# Reshaping a nanobody against a nuclear transport factor 2 family protein

A tryptophan on a loop, next to an arginine, is the landmark of this site, which also takes in a short strand and an alanine-rich helix. The target is a nuclear transport factor 2 family protein from the Terrabacteria group, and the binder is a nanobody. All structures and binding effects described here are computed, not measured.

Target sequence: MAEHPNATAYRRTAAAFRAGDLAAIEELIEEDVVWHIPGTNRWAGDLRGREAVAAFLAGLIGTGFWLTEHDVFGNDEHVCALSVVGIHQPDLEVETRVVNVFHFRGGRQSERWFFPESLALWDQILGAPPSEQA

Starting nanobody: QVQLQESGGGLEQPGGSLRLSCATSGVNFTIKLMGWYRQAPGKQRELVATFFSNGYIIYADFVEGRFTISRDNAKNTVYLQMNGLRPEDTAVYYCHALIFLRRTGVHTMYWGQGTQVTVSS

Structure prediction before any mutation:
């Protein structure tokens, strides 16, 4: 019934991202975190370390990237977030569903996988050029 | 091995200018972003400016239009033009770059050793 604390922690990071508060996100991510970015876009591969993850997120803020959560649930070790991600630019407006899976350790993210419904749309979203807006 | 080398620091008077540069060396890598952090004595390291490979640029609020980050056509060197220097700009300035290593598929942040900028009163 009640949401697991790790799922709540993820929701806080998602809200912090929307607010541009990367420091708040970093407090909930392990120093040695790994994010696995799928596809063939400019970010594809592994992001190793909190600083690499923060740089990736900072890079998305400037592109018109957005995300919303349909549902978030988890336990002591894992969180799953059922999300939609998209990009809003004058010449590019697309979105795709993404399932996110996290490992948590001591209340912080230690690892993250993204499972987009469409890799083609995911690649367009992450490959978007700079925008005039943040 | 990937290495970052800063240069251009020094002593300057208030209102003066300095130009920092940072070159990245190594093989089989792609730079995703480059930029500058600074750390004053007794303070935490803070972002100054970042140049993303897709052309996006971020400046910290305290820059207030005084500093300009730019990239060389060589693609492996970034500059920070610092104008209107103030005593509170005194700090060690660190170049950083998010580097993608083609061989491993991993993005990792690399840091230079730092260059001292001192603005006297």
């Amino acid at each position: 019934m009640a949401e697991h604390p790790n799922a709540t922690a993820y929701r806080r990071t998602a809200a912090a991202f929307r607010a541009g508060d990367l420091a708040a996100i970093e407090e909930l991510i392990e120093e040695d975190v790994v994010w696995h970015i799928p596809g063939t876009n400019r970010w594809a591969g592994d992001l190793r370390g909190r600083e690499a993850v923060a740089a990736f997120l900072a890079g998305l803020i400037g592109t018109g990237f957005w995300l919303t959560e349909h549902d978030v649930f988890g336990n002591d070790e894992h969180v799953c977030a059922l999300s939609v991600v998209g990009i809003h630019q004058p010449d590019l407006e697309v979105e795709t569903r993404v399932v996110n899976v996290f490992h948590f350790r001591g209340g912080r993210q230690s690892e993250r996988w993204f499972f987009p419904e469409s890799l083609a749309l995911w690649d367009q979203i992450l490959g978007a050029p700079p925008s005039e807006q943040a | 091995q990937v290495q970052l080398q800063e240069s251009g620091g020094g002593l300057e008077q208030p209102g003066g200018s300095l130009r920092l540069s940072c070159a990245t060396s190594g093989v089989n890598f792609t730079i995703k972003l480059m930029g500058w952090y600074r750390q004053a004595p007794g303070k935490q390291r803070e972002l100054v400016a970042t140049f993303f490979s897709n052309g996006y640029i971020i400046y910290a609020d305290f820059v207030e239009g005084r500093f300009t980050i730019s990239r060389d056509n060589a693609k492996n060197t970034v500059y920070l033009q610092m104008n209107g220097l103030r005593p509170e700009d005194t700090a060690v300035y660190y170049c950083h770059a998010l580097i993608f290593l083609r061989r491993t598929g991993v993005h990792t942040m690399y840091w230079g050793q730092g260059t001292q900028v001192t603005v006297s009163s």

Numbering is sequential along each chain, not by an antibody scheme. Every swap is in the binder, and each variant is compared with the template, the best design so far.

## 1. Tyr56 and Thr108

This variant has leucine in place of Tyr56 (CDR2) and serine in place of Thr108 (CDR3). The tyrosine grazes target Ala58, Gly59, Gly62 and Pro130, and the threonine grazes target Arg48. The result is a far looser predicted binder than the template.

Leu56 rests against target Gly59 and Pro130, while Ser108 still skims Arg48. These contacts do not explain the loss.

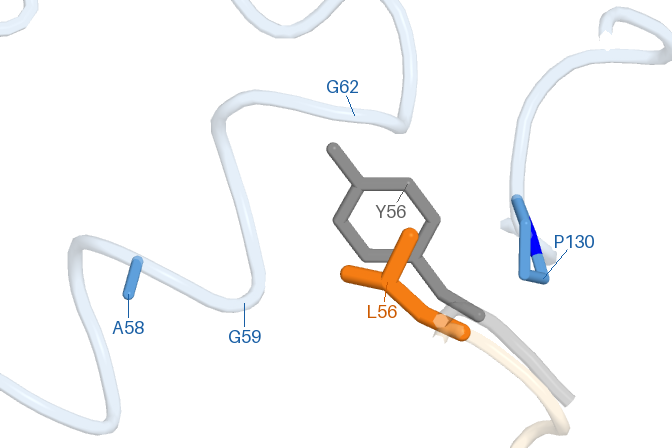
Leucine (orange) in place of Tyr56 (gray), with target Ala58, Gly59, Gly62 and Pro130 (blue). Each close-up shows one of several predicted models, with close polar atoms joined by dashes; a bond that most other predictions lack is treated as absent in the text.

## 2. Phe52 and Val106

Alanine goes in place of Phe52 (CDR2), which covers target Ala58 and Gly59, and threonine in place of Val106 (CDR3), which leans on target Arg48. The predicted binding outlook is strongly negative.

No reliable pose emerges. Alanine probably cannot fill the space over these small helix residues, though the swaps are not separated.

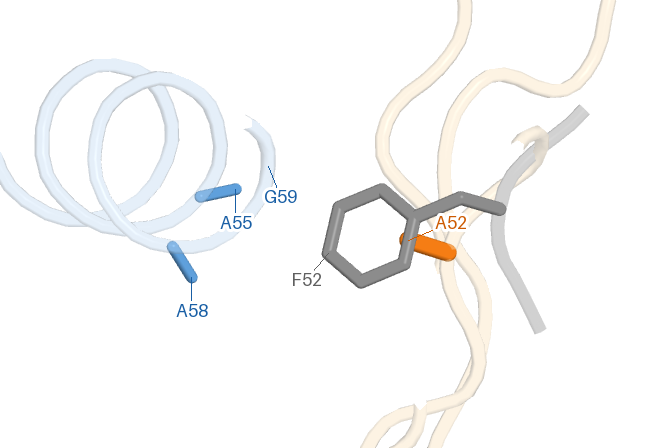
Alanine in place of Phe52, with target Ala55, Ala58 and Gly59.

## 3. His107

Next comes phenylalanine in place of His107 (CDR3). The histidine contacts target Trp43, Gly45 and Leu47, pairs backbones with Asp46 and Arg48, and makes a further hydrogen bond to the Asp46 backbone. In this model, the swap leaves the binder much worse at binding.

The complex cannot be placed with confidence. Phenylalanine's ring has no hydrogen-bonding nitrogen, which may matter in this template.

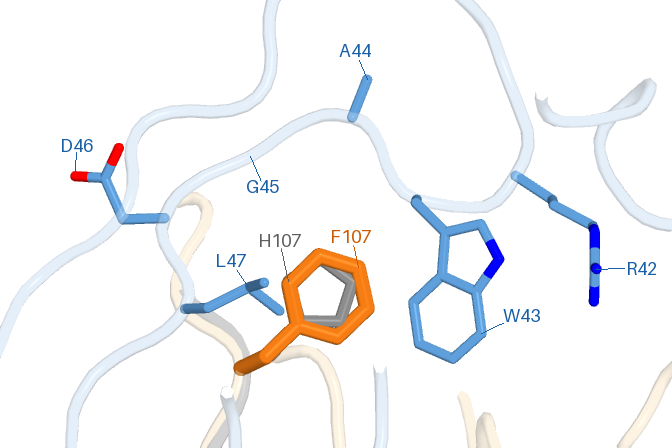
Phenylalanine in place of His107, with target Arg42 through Leu47.

## 4. Lys32 and Leu98

Here tryptophan stands in place of Lys32 (CDR1), which hydrogen-bonds to the target's Arg42 backbone, and serine in place of Leu98 (CDR3), which nestles against target Trp43 and Ala52. With both swaps, the binder is expected to grip far more loosely.

The pose is uncertain. Serine may leave a hydrophobic gap, or tryptophan may crowd the target loop.

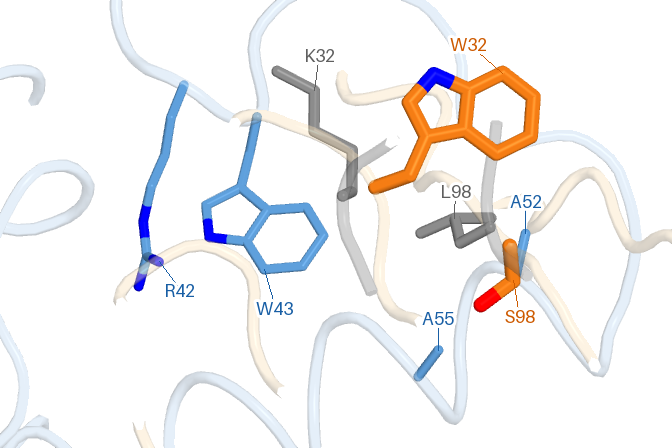
Tryptophan in place of Lys32 and serine in place of Leu98, laid onto the template's pose, with target Arg42, Trp43, Ala52 and Ala55.

## 5. Ser53 and His107

Aspartate in place of Ser53 (CDR2), which has no lasting target contact, accompanies phenylalanine in place of His107, beside the target's Trp43 and strand. Predicted recognition of the target is better, and this becomes the template.

Asp53 forms a salt bridge with target Arg42. Phe107 lies against target Trp43 and Leu47 and keeps the backbone pairing. Binder Lys32 now touches Trp43 and sits near the like-charged Arg42, while binder Leu33 leaves target Ala55. Only Asp53 distinguishes this from variant 3, so it accounts for the rescue, probably by anchoring the arginine. Whether Phe107 itself helps remains open.

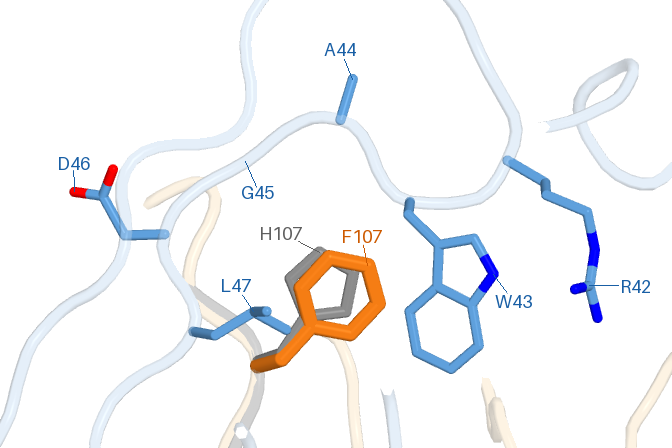
Phenylalanine in place of His107, with target Arg42 through Leu47.

## 6. Leu98 and Gly105

In CDR3, asparagine goes in place of Leu98, the neighbour of target Trp43 and Ala52, and arginine in place of Gly105, whose backbone bonds to that of target Asp46. The modelled result is a much looser binder.

No dependable pose appears. A polar group may suit the leucine's niche poorly, or the loop may need glycine's flexibility.

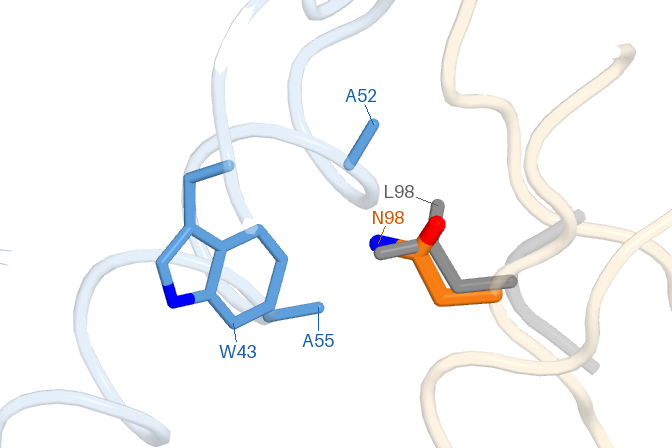
Asparagine in place of Leu98, with target Trp43, Ala52 and Ala55.

## 7. Val106

This variant carries isoleucine in place of Val106, which leans on target Arg48. The computed binding outlook is about neutral, and the template stays.

Ile106 makes the same contact, so its extra carbon seems to add little. Elsewhere, binder Lys32 gains packing against target Arg42, and binder Phe52 against target Trp43.

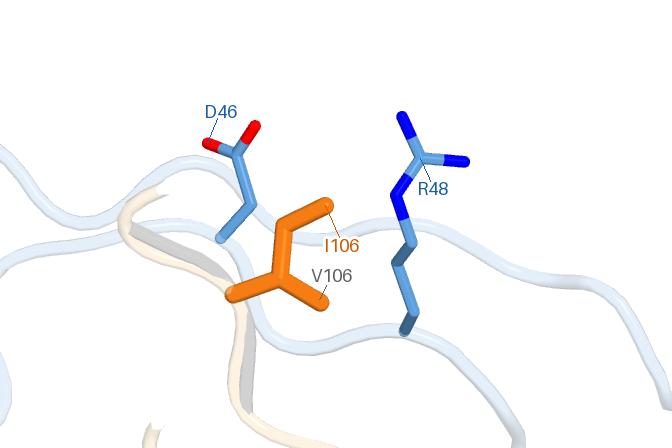
Isoleucine in place of Val106, with target Asp46 and Arg48.

## 8. Lys32 and Phe100

Tyrosine stands in place of Lys32, which bonds to the target's Arg42 backbone and touches Trp43, and leucine in place of Phe100 (CDR3), which brushes target Ala44. In the model, binding appears no better or worse, so neither swap is kept.

Tyr32 retains the hydrogen bond, removes the like-charge pairing and lies against target Arg42, Trp43 and Pro130. Leu100 has no steady partner. Gains and losses may cancel, or both may be small.

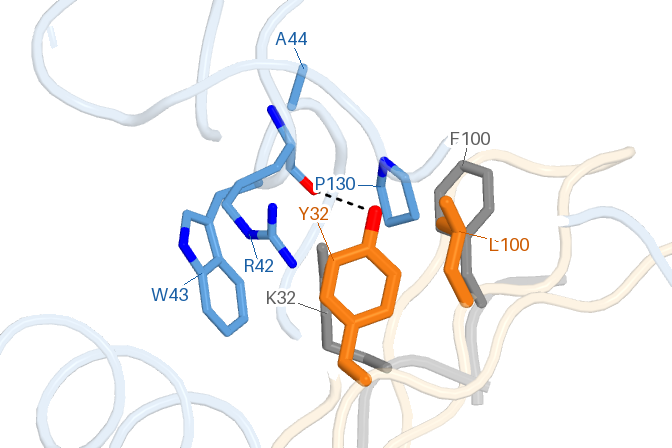
Tyrosine in place of Lys32 and leucine in place of Phe100, with target Arg42, Trp43, Ala44 and Pro130.

## 9. Asp53 and Phe107

Glutamate goes in place of Asp53, the partner of target Arg42, and valine in place of Phe107, which rests on target Trp43 and Leu47. Once these swaps are made, the predicted grip is far looser.

The pose becomes unreliable. Glutamate may hold its charge too far out, or valine may be too short to replace the ring.

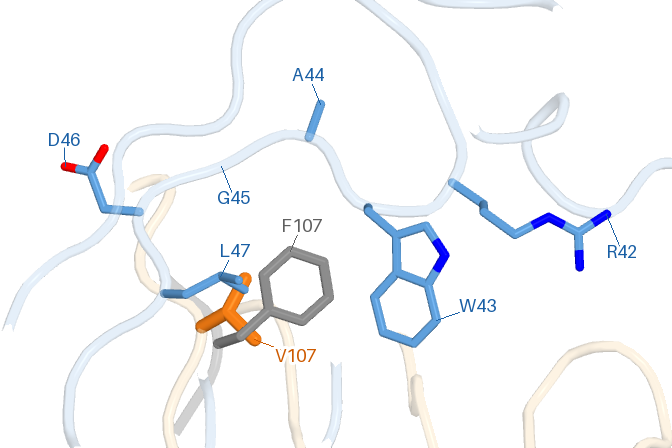
Valine in place of Phe107, with target Arg42 through Leu47.

## 10. Phe52

The only swap is isoleucine in place of Phe52, which covers target Ala58 and Gly59. Modelled recognition is poorer.

Ile52 merely grazes those residues, although binder Leu33 regains target Ala55. Hydrophobicity alone seems insufficient: a broad ring probably fits this flat helix surface better than a branched chain.

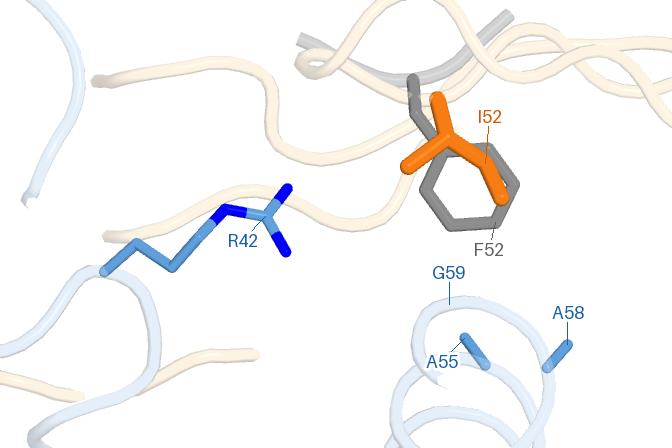
Isoleucine in place of Phe52, with target Arg42, Ala55, Ala58 and Gly59.

## 11. Phe52 and Arg102

Threonine in place of Phe52, over the target helix, comes with histidine in place of Arg102 (CDR3), which skims target Gln133 and Ala134. The prediction is a far looser binder.

Thr52 scarcely reaches target Gly59, and His102 meets target Glu132. Binder Leu33 and Leu98 settle on target Ala55, and binder Ile58 on target Ala58, but these contacts apparently cannot make up for the missing ring.

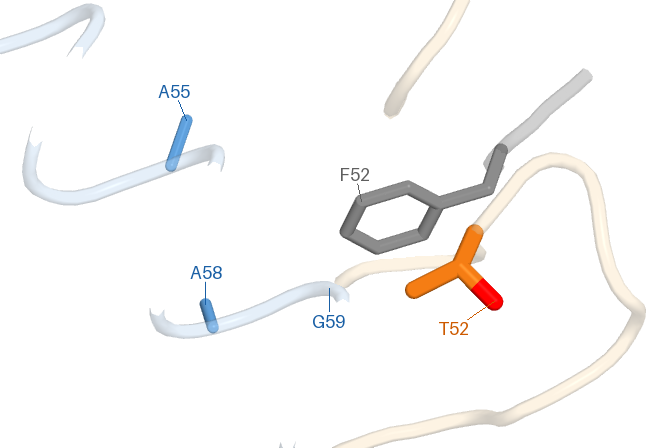
Threonine in place of Phe52, with target Ala55, Ala58 and Gly59.

## 12. Ile58 and Val106

Tryptophan goes in place of Ile58 (CDR2), now only brushing target Ala58, and threonine in place of Val106, beside target Arg48. The predicted binding outlook is positive, and this becomes the template.

Trp58 spreads across target Leu22, Ala58 and Ile61, while Thr106 keeps the Arg48 contact. In the binder framework, Tyr37 gains a hydrogen bond to target Glu26 and Trp111 loses one to target Glu51. Binder Lys32 and Leu33 gain packing against target Arg42 and Ala55, respectively. Covering the hydrophobic patch is a plausible cause, but neither swap is tested alone.

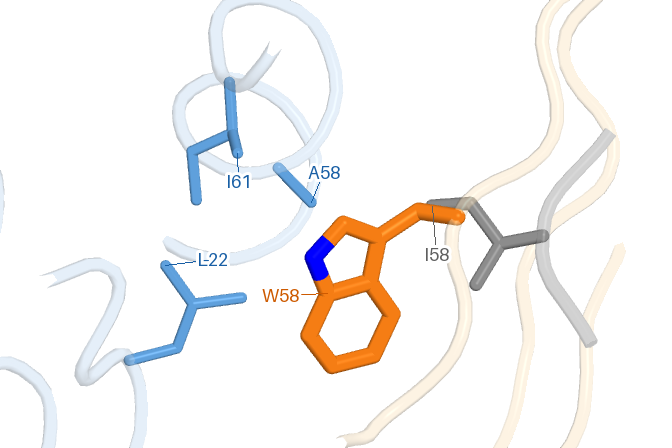
Tryptophan in place of Ile58, with target Leu22, Ala58 and Ile61.

## 13. Leu33

Alanine stands in place of Leu33 (CDR1), which touches target Ala55. In this model, the swap leaves the binder better at binding, and it is carried forward.

Ala33 has no steady target contact, so the contacts do not explain the gain. A smaller side chain may give its neighbours room to settle.

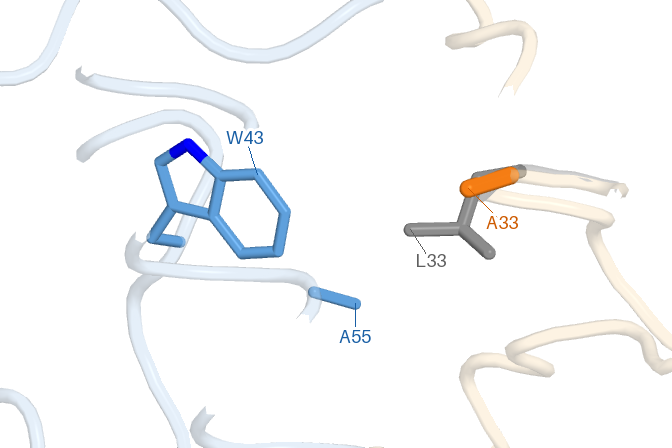
Alanine in place of Leu33, with target Trp43 and Ala55.

## 14. Lys32 and Phe52

Leucine goes in place of Lys32, which engages target Arg42 and Trp43, and alanine in place of Phe52, now touching target Trp43, Ala55, Ala58 and Gly59. The binder is then expected to grip much more loosely.

No trustworthy pose results. Leucine's side chain cannot hydrogen-bond and alanine offers little surface, so either could be responsible.

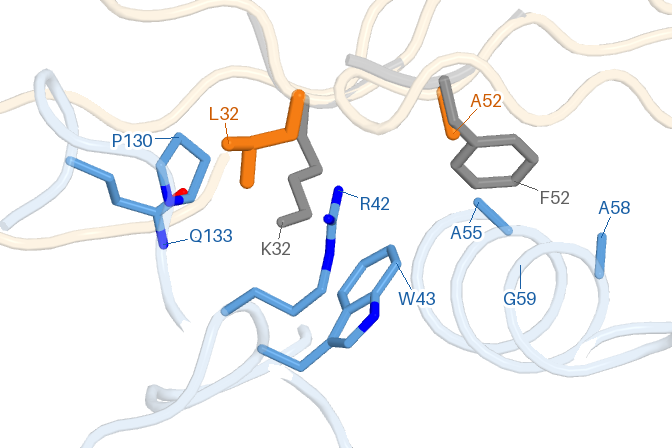
Leucine in place of Lys32 and alanine in place of Phe52, laid onto the template's pose, with target residues including Arg42, Trp43, Ala55, Ala58 and Gly59.

## 15. Phe52 and Thr108

Valine in place of Phe52, between the target's Trp43 and helix, joins histidine in place of Thr108, which grazes target Arg48. Predicted recognition is far poorer.

Val52 keeps the ring's partners except Ala55, and His108 presses against Arg48. Binder Lys32 and Asn54 lose their packing against target Arg42, and binder Tyr56 shifts from target Gly59 to Ala58, Ile61 and Gly62. The smaller residue at 52 may unsettle its surroundings, though histidine could contribute.

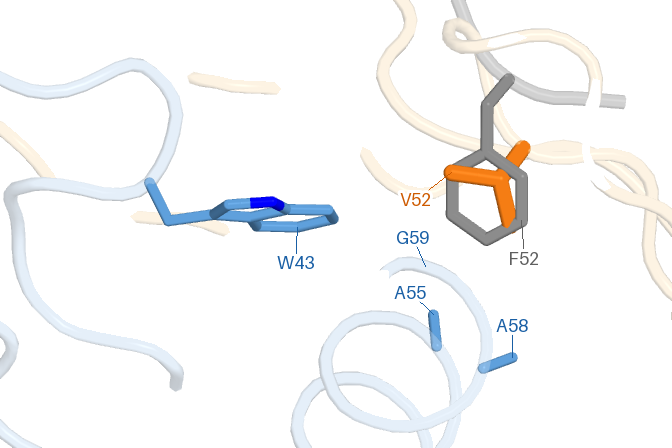
Valine in place of Phe52, with target Trp43, Ala55, Ala58 and Gly59.

## 16. Asn54 and Leu98

Glycine goes in place of Asn54 (CDR2), which rests on target Arg42, and proline in place of Leu98, beside target Trp43 and Ala52. The computed result is a much looser binder.

The nanobody docks differently, with Pro98 against target Trp113 and Gly54 lacking a steady partner. Proline may distort the base of CDR3, while glycine gives up side-chain contact with the arginine.

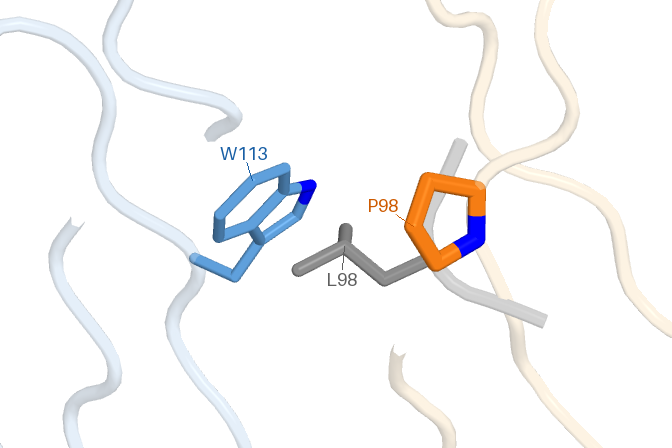
Proline in place of Leu98, with the template laid onto the new pose and target Trp113 drawn.

## The best design and what this target wants

Variant 13 is best overall, with far better predicted binding than the start and a confidently modelled interface. It carries Ala33, Asp53, Trp58, Thr106 and Phe107.

Final nanobody: QVQLQESGGGLEQPGGSLRLSCATSGVNFTIKAMGWYRQAPGKQRELVATFFDNGYIWYADFVEGRFTISRDNAKNTVYLQMNGLRPEDTAVYYCHALIFLRRTGTFTMYWGQGTQVTVSS

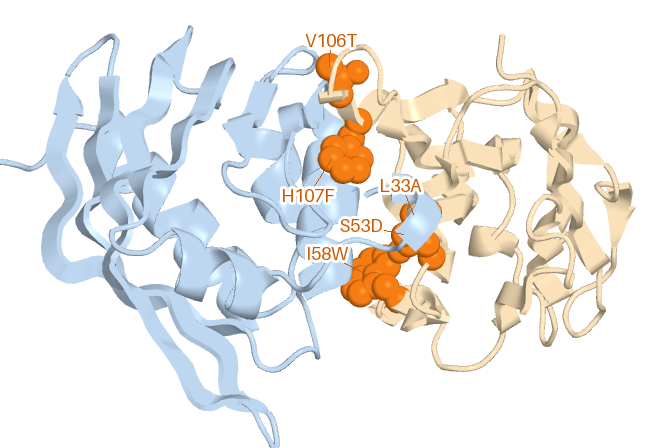
The final complex, target pale blue and binder pale orange, with side chains that differ from the start as orange spheres.

The predictions favor aspartate at binder position 53, facing target Arg42, and a hydrogen-bonding side chain at 32, either lysine or tyrosine. Along the target helix they favor phenylalanine at 52 and a small residue at 33. Tryptophan at 58 also appears suitable, though its evidence is shared with Thr106.

In CDR3, the favored arrangement has Leu98 and Phe107 against target Trp43, with the backbones of Gly105 and Phe107 paired to the target strand. Position 106 accommodates valine, isoleucine or threonine. Binder Tyr37, Met109 and Trp111 complete the interface at target Glu51.

The predictions argue against shrinking Phe52, introducing Phe107 without Asp53, and putting polar residues or proline at 98, although that last warning rests entirely on paired swaps.